Client: The target is a gamma-glutamylcyclotransferase from Pseudomonadota: MIPDTIFVYGTLRRDANSDMHQLLAKYAEFVDDATYQGKLYKVDYYPGAVPSDNPNDVVVQGEVYLLHQAEVALPLLDQYEEFGPEFPDPNEFIRKKQSVLLKNGRTVTAWVYIYNHPTEGLELIESANFIQQPL

My starting nanobody, numbered sequentially along the chain, is: QVQLVESGGGLVQAGGSLRLSCAASGFTSSTLFVHWYRQAPGKEREWVAAIDVRGGDTHYADSVKGRFTISRDNAKNTVYLQMNSLKPEDTAVYYCNVIEFPGARDFKEYWGQGTQVTVSS

Backbone model:
């Protein structure tokens, strides 16, 4: 079996209280909390992460899942994230393989939806953690 | 009201064929992802086949590749599962599953009531 993993940092996270997380959970199992070397911006009610090589940036907080049925799950996730040729170019998010650091210290390669529009004018989420919103 | 109606199930001898239909109505969006699942007695529901609404891309579980074909007729809002070379282990209730994306970052999931397929040896 060749496993596909995905790193999620926004509305797909288990604590985001979203229906799409529940759909993801049908095709995936939680592996670990993880971090991504990037910056997290507030796009709307949802965040967008971009890569960053600056080691002083607060790392993006997220979760890694193992996809049991990637050929079913990925097309659904792509539709949810509006990634693909049927959506306006440039797509707002693109799905790329990226290195992420698991809480247990291992680095793994996982699918990540990377924000693909300009970030000028967007609010930086200083904590880099979407779930740390006030109640 | 959204409705999914499966049909085409029945009793067939091993080696035979059946075509299942999933007729869909009442959806507010034309962006639909359609899957077939099946559940044998005492087993978990398992995925069988998928068709992407966008490009018509199809995917199959390994256990049915080369024997089953999923297709759609957009004029009738119907998805078919052509099942050839049926085996006793294909005996199950077959369910149509639809995921609808009515708007940005929104989706709804629907299940049909199921249709029984029985393959006798």
């Amino acid at each position: 079996m060749i496993p596909d993993t995905i790193f999620v940092y926004g509305t797909l996270r288990r604590d985001a209280n979203s229906d799409m997380h529940q759909l993801l959970a049908k095709y995936a199992e939680f592996v670990d909390d993880a971090t991504y070397q990037g910056k997290l911006y507030k796009v709307d009610y949802y965040p967008g992460a971009v890569p960053s090589d600056n080691p002083n940036d607060v790392v993006v907080q997220g979760e890694v899942y193992l996809l049991h049925q990637a050929e079913v799950a990925l097309p659904l996730l792509d539709q949810y994230e509006e990634f693909g040729p049927e959506f306006p170019d440039p797509n707002e998010f693109i799905r790329k393989k990226q290195s992420v650091l698991l809480k247990n210290g291992r680095t793994v390669t996982a699918w990540v939806y990377i924000y693909n529009h300009p970030t000028e004018g967007l609010e930086l989420i200083e904590s880099a953690n979407f779930i740390q919103q006030p109640l | 009201q959204v409705q999914l109606v499966e049909s085409g199930g029945g009793l067939v001898q091993a080696g035979g064929s059946l075509r299942l239909s999933c007729a869909a109505s009442g959806f507010t969006s034309s962006t639909l992802f359609v899957h077939w699942y099946r559940q044998a007695p005492g087993k978990e529901r398992e995925w069988v086949a998928a068709i992407d609404v966008r490009g018509g891309d199809t995917h199959y579980a390994d256990s049915v590749k080369g024997r089953f074909t999923i297709s759609r007729d957009n004029a009738k809002n119907t998805v078919y599962l052509q099942m050839n070379s049926l085996k006793p282990e294909d005996t199950a209730v077959y369910y149509c599953n639809v995921i609808e994306f009515p708007g940005a970052r929104d989706f709804k999931e629907y299940w049909g009531q199921g249709t029984q397929v029985t393959v006798s040896s």

What is the site like?

Consultant: It is largely helical, with hydrophobic M20, L23, V72, P75 and L76 bordered by tyrosines and charged residues. The nanobody's F33, I99 and F101 meet target L76, while its R105 and E109 form salt bridges. All structures and binding changes here come from computer prediction, with no laboratory measurement.

Client: What does D106A do in the binder's CDR3?

Consultant: Predicted affinity is essentially unchanged. The aspartate only grazes target Y80 and alanine makes no lasting contact, so the charge seems dispensable. The starting design remains the running best.

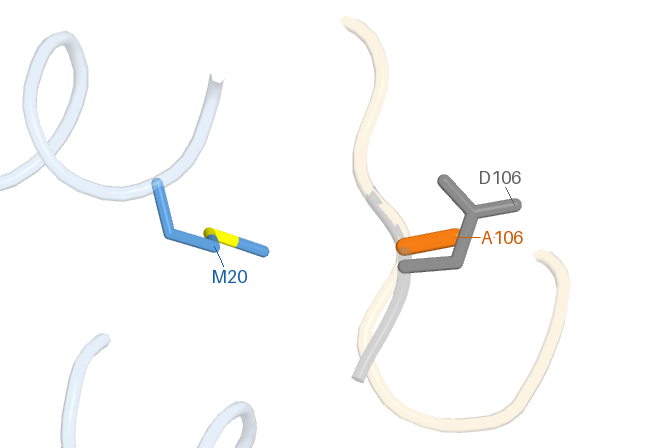
D106A beside target M20, with the old side chain gray, the new one orange and target residues blue. In every panel, a dashed line is a polar contact in that particular model; a bond that most other predictions lack is treated as absent in the text.

Client: And F107I, next door?

Consultant: It leaves predicted affinity about level. Isoleucine covers target D19, M20 and L23 as phenylalanine does, suggesting that an aromatic ring is not essential. F107 stays.

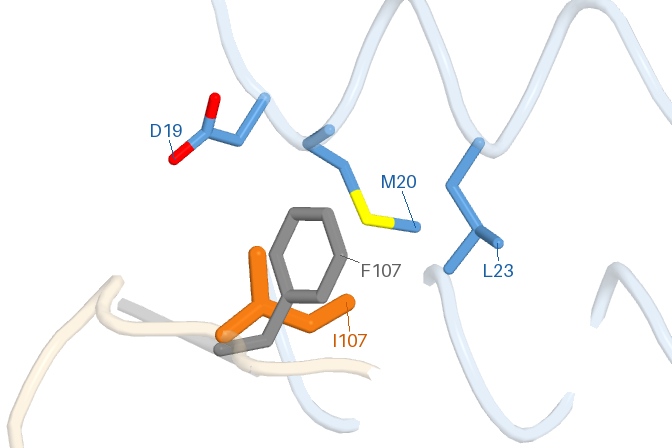
F107I with target D19, M20 and L23.

Client: What about F33V in CDR1?

Consultant: Predicted affinity decreases. Phenylalanine spans target P75, L76 and Q79, whereas valine reaches only L76. New CDR3 contacts with target Y80 and E82 apparently cannot make up for the lost coverage, so F33 is kept.

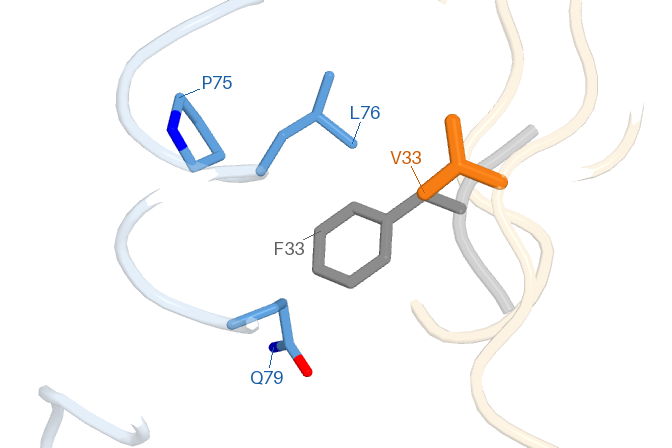
F33V with target P75, L76 and Q79.

Client: How does E109D in CDR3 fare?

Consultant: Predicted affinity increases, making this the running best. Both acids form a salt bridge with target K26, but the shorter one may draw the surfaces closer. Binder N97 gains a hydrogen bond to K26, H35 settles against target Y27, and F101 reaches target L23.

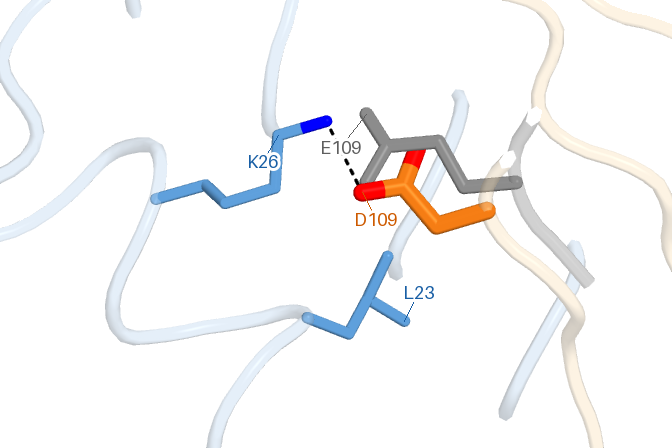
E109D with target L23 and K26.

Client: Suppose CDR3 takes N97L, R105S and F107M together.

Consultant: Predicted affinity decreases sharply, and the variant cannot be placed reliably. Leucine cannot supply N97's hydrogen bond to target K26. Serine lacks R105's reach across target Y45, Y46, Y80 and F93, and its charge for target E92. Methionine replaces the ring against target M20 and L23. Any could contribute, and none is kept.

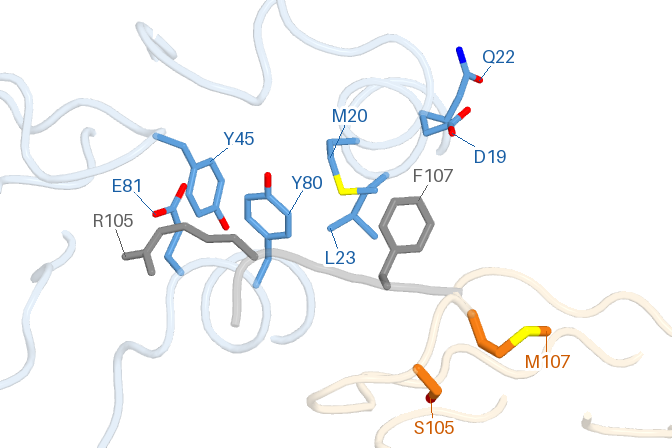
R105S and F107M laid onto the earlier design's pose, with target D19, M20, Q22, L23, Y45, Y80 and E81.

Client: What happens with R54Q in CDR2?

Consultant: There is no clear change in predicted affinity. Arginine's salt bridge with target E86 gives way to a glancing contact, so that peripheral pairing probably adds little. The running best stands.

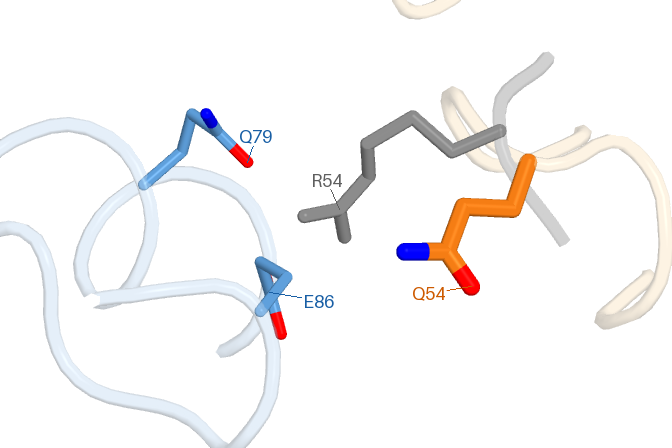
R54Q with target Q79 and E86.

Client: And H59Y, also in CDR2?

Consultant: Predicted affinity holds roughly steady. Tyrosine keeps histidine's contacts with target E71 and V72 and extends to P75. Losses elsewhere, including the hydrogen bond from binder Y37 to target Y27, may offset that gain. H59 remains.

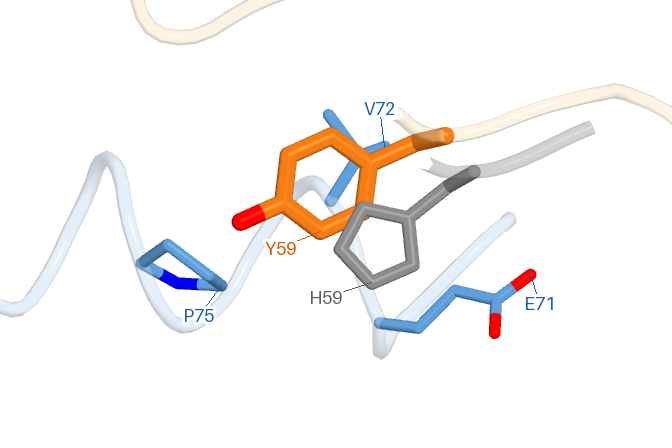
H59Y with target E71, V72 and P75.

Client: What if H59K, N97W and R105W are combined?

Consultant: The result is a large decrease in predicted affinity, with no dependable binding arrangement. Lysine replaces the ring beside target V72, and bulky tryptophans replace the partners of target K26 and E92. Crowding or lost polar pairing is plausible, but the individual effects cannot be separated. All are dropped.

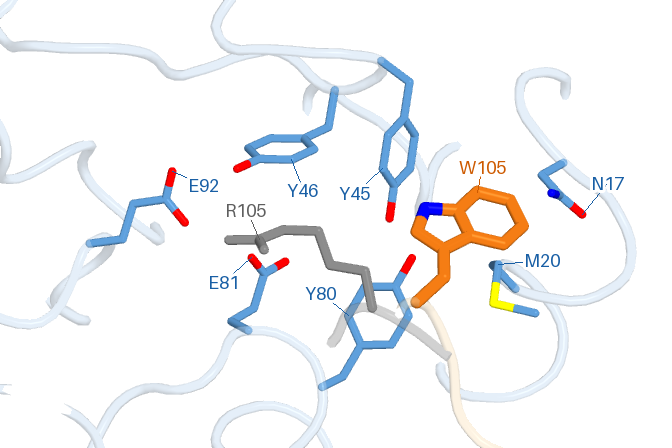
R105W laid onto the earlier design's pose, with target N17, M20, Y45, Y46, Y80, E81 and E92.

Client: How about F101D in CDR3?

Consultant: Predicted affinity decreases steeply. Phenylalanine nestles among target L23, L76, Q79 and Y80, a largely nonpolar setting where burying a charge should be costly. The nanobody adopts a different pose, with the aspartate forming a salt bridge to target R106. F101 stays.

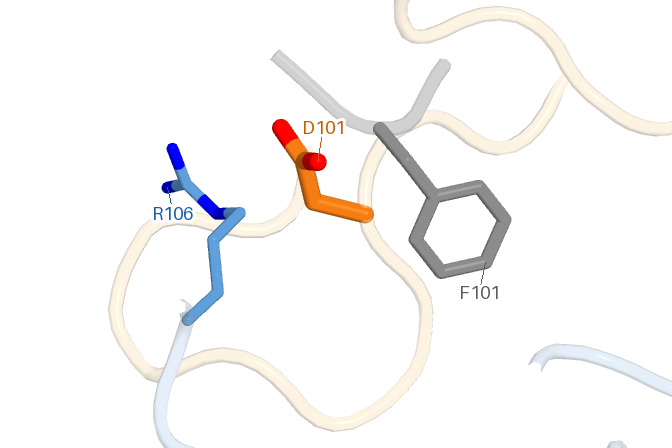
F101D with target R106, the old binder laid onto the new pose.

Client: And G103L in the same loop?

Consultant: That mutation decreases predicted affinity and is set aside. Glycine brushes target E82, while leucine finds no stable partner. Binder A104 loses its contact with E82, and R105 its backbone hydrogen bond with target Y80. The loop may need glycine's flexibility to seat those neighbors.

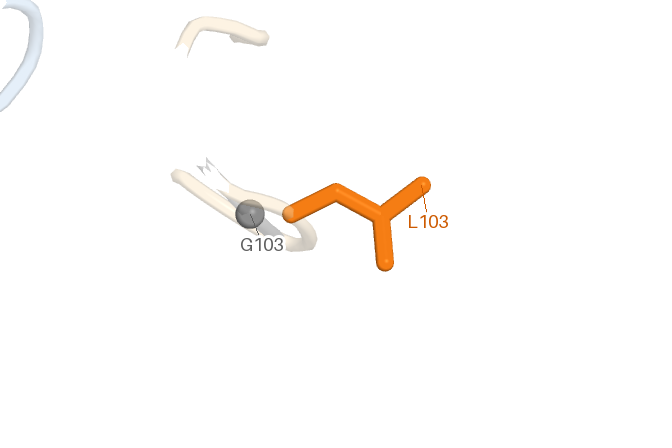
Close-up of G103L, with no target residue near enough to draw.

Client: What comes of R54S in CDR2 with P102F and D106S in CDR3?

Consultant: Together they increase predicted affinity, and all enter the running best. None of the new side chains holds a steady target contact, and the bridge to target E86 disappears. CDR1 shifts: L32 meets target P75 and L76, and F33 gains V72, while T31 and F33 leave Q79. Better hydrophobic packing may explain the gain, but no single mutation can be credited.

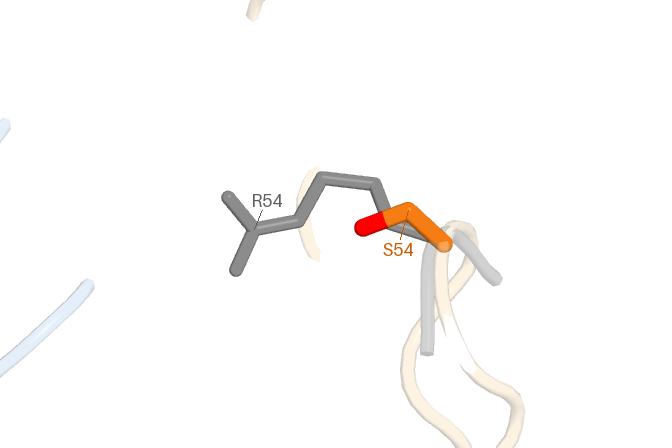
R54S, with the old binder laid onto the new pose and no target residue near enough to draw.

Client: How about H35N in CDR1 with F101Y and G103S?

Consultant: A steep decrease in predicted affinity follows, with no trustworthy pose. The variant removes the histidine ring from target Y27, adds a hydroxyl to the ring against target L76 and Y80, and restricts the glycine position. Which matters most is unresolved, and the running best stands.

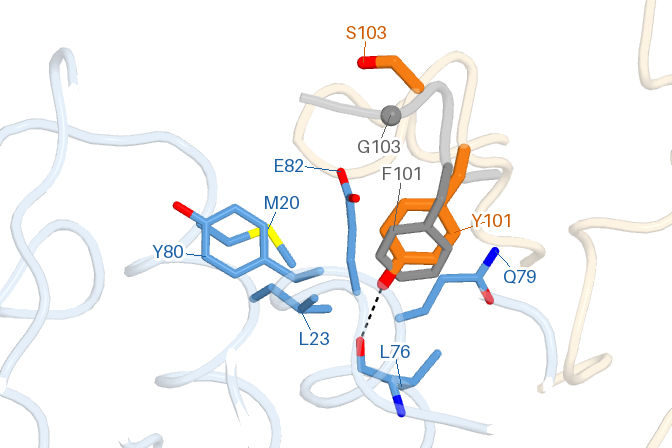
F101Y and G103S with target M20, L23, L76, Q79, Y80 and E82.

Client: What does F101W do alone?

Consultant: It greatly decreases predicted affinity, and the complex becomes too uncertain to describe. Tryptophan may be too large for the space by target L76, Q79 and Y80. Taken with F101D, this suggests that both size and nonpolar character matter, so phenylalanine stays.

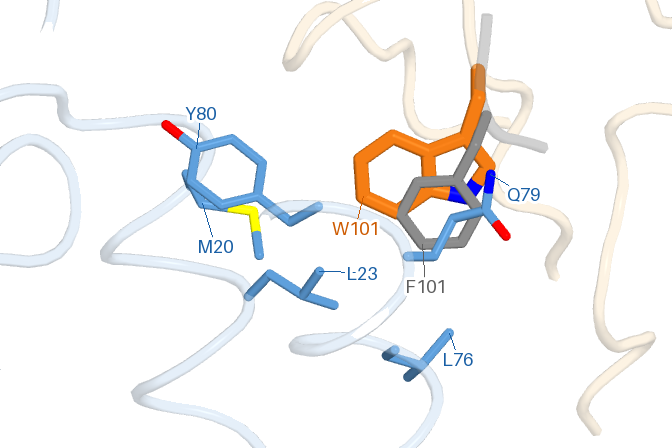
F101W with target M20, L23, L76, Q79 and Y80.

Client: And F102L beside it?

Consultant: Predicted affinity decreases, so F102 is retained. Neither side chain steadily engages the target, yet CDR1 slips back toward target Q79, with L32 losing P75 and L76, and F33 losing V72. The ring may support the loops' arrangement indirectly.

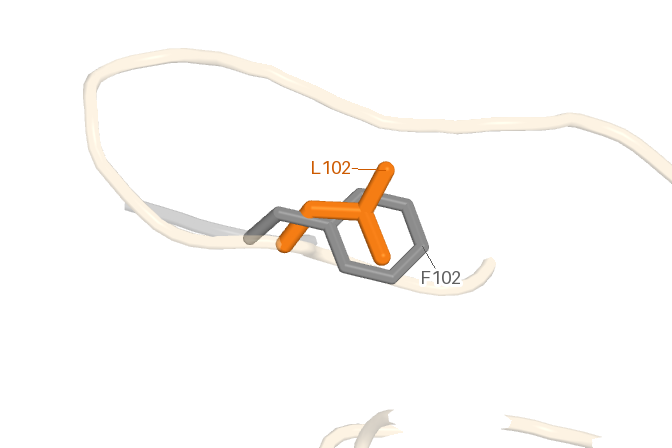
Close-up of F102L, with no target residue near enough to draw.

Client: What about F33L, H35V and D109S together?

Consultant: Predicted affinity decreases markedly, and no convincing placement emerges. The mutations remove the rings facing target V72, P75, L76 and Y27, along with the acid paired with target K26. Each loss could matter, but this variant cannot apportion them. None is carried forward.

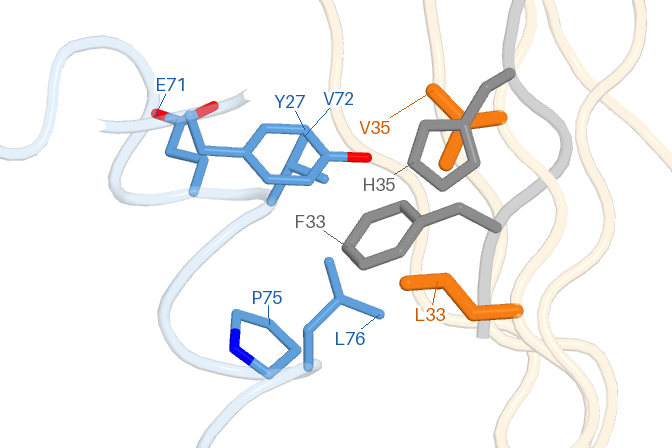
F33L and H35V with target Y27, E71, V72, P75 and L76.

Client: How does F107M fare by itself?

Consultant: It decreases predicted affinity. Phenylalanine now lies against target M20, L23 and Y80, while methionine touches D19 and L23 but misses M20 and Y80. Since isoleucine keeps M20 and is tolerated in the starting design, covering that residue may matter more than aromaticity. F107 stays.

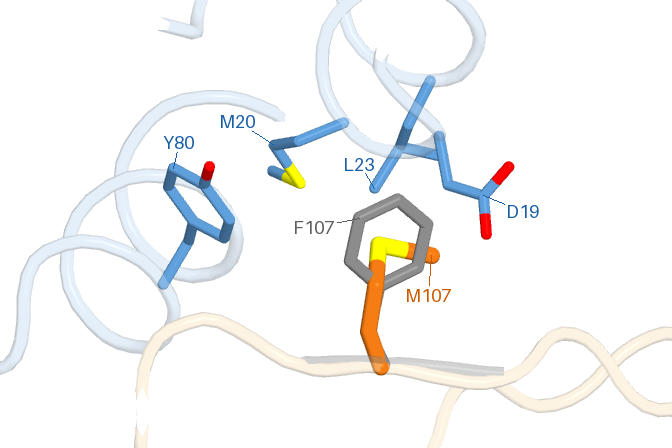
F107M with target D19, M20, L23 and Y80.

Client: And T31V in CDR1?

Consultant: Predicted affinity increases, and this becomes the running best. Swapping a hydroxyl for a methyl creates no steady target contact, so the effect is presumably indirect. Binder H35 and N97 regain hydrogen bonds to target Y27 and K26, and F101 again reaches target L23. The contacts don't reveal why.

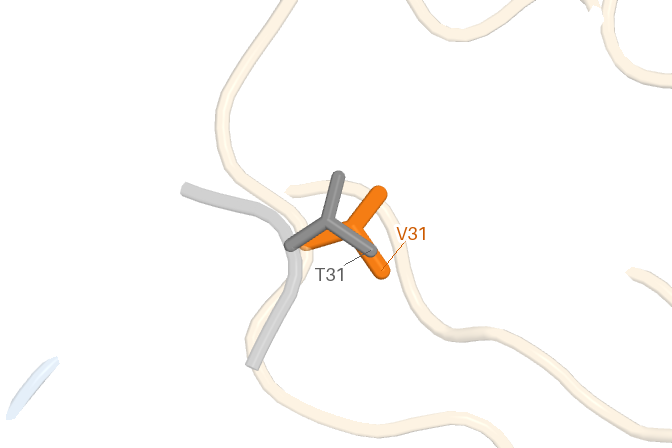
Close-up of T31V, with no target residue near enough to draw.

Client: Which design is best overall?

Consultant: The one carrying T31V, R54S, P102F, D106S and E109D, with a confidently modelled interface and far higher predicted affinity than the start: QVQLVESGGGLVQAGGSLRLSCAASGFTSSVLFVHWYRQAPGKEREWVAAIDVSGGDTHYADSVKGRFTISRDNAKNTVYLQMNSLKPEDTAVYYCNVIEFFGARSFKDYWGQGTQVTVSS

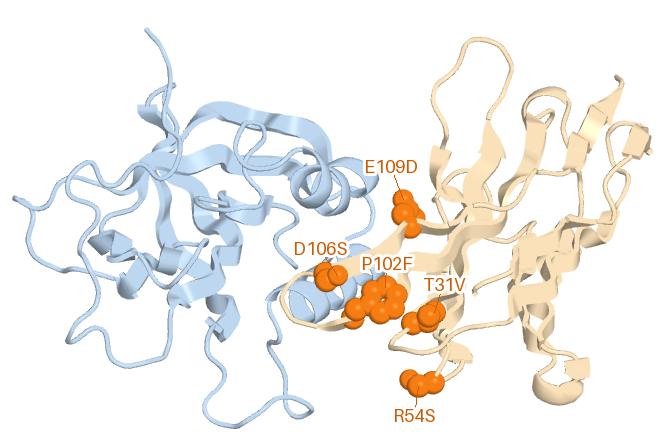
The whole final complex, with the target pale blue, the binder pale orange and side chains that differ from the start as orange spheres.

Client: So what does this target want from a binder?

Consultant: The predictions favor well-fitted hydrophobic side chains across its helices. Binder L32 and F33 cover the patch around target P75 and L76, F101 fits among L23, L76 and Y80, and a substantial nonpolar residue at binder position 107 covers M20 and L23.

Around that core, they favor a short acid at binder position 109 for target K26, with N97 hydrogen bonding alongside, and H35 and Y37 engaging target Y27. Binder R105 lies against target tyrosines and pairs with an acid, E81 in the final design, although its contribution is never isolated. Away from direct contact, F102, G103 and V31 appear to help position the loops, while charges at binder positions 54 and 106 seem unnecessary.

The predictions argue against shrinking F33, putting charge or extra bulk at 101, leucine at 102 or 103, methionine at 107, and replacing several contact residues at once.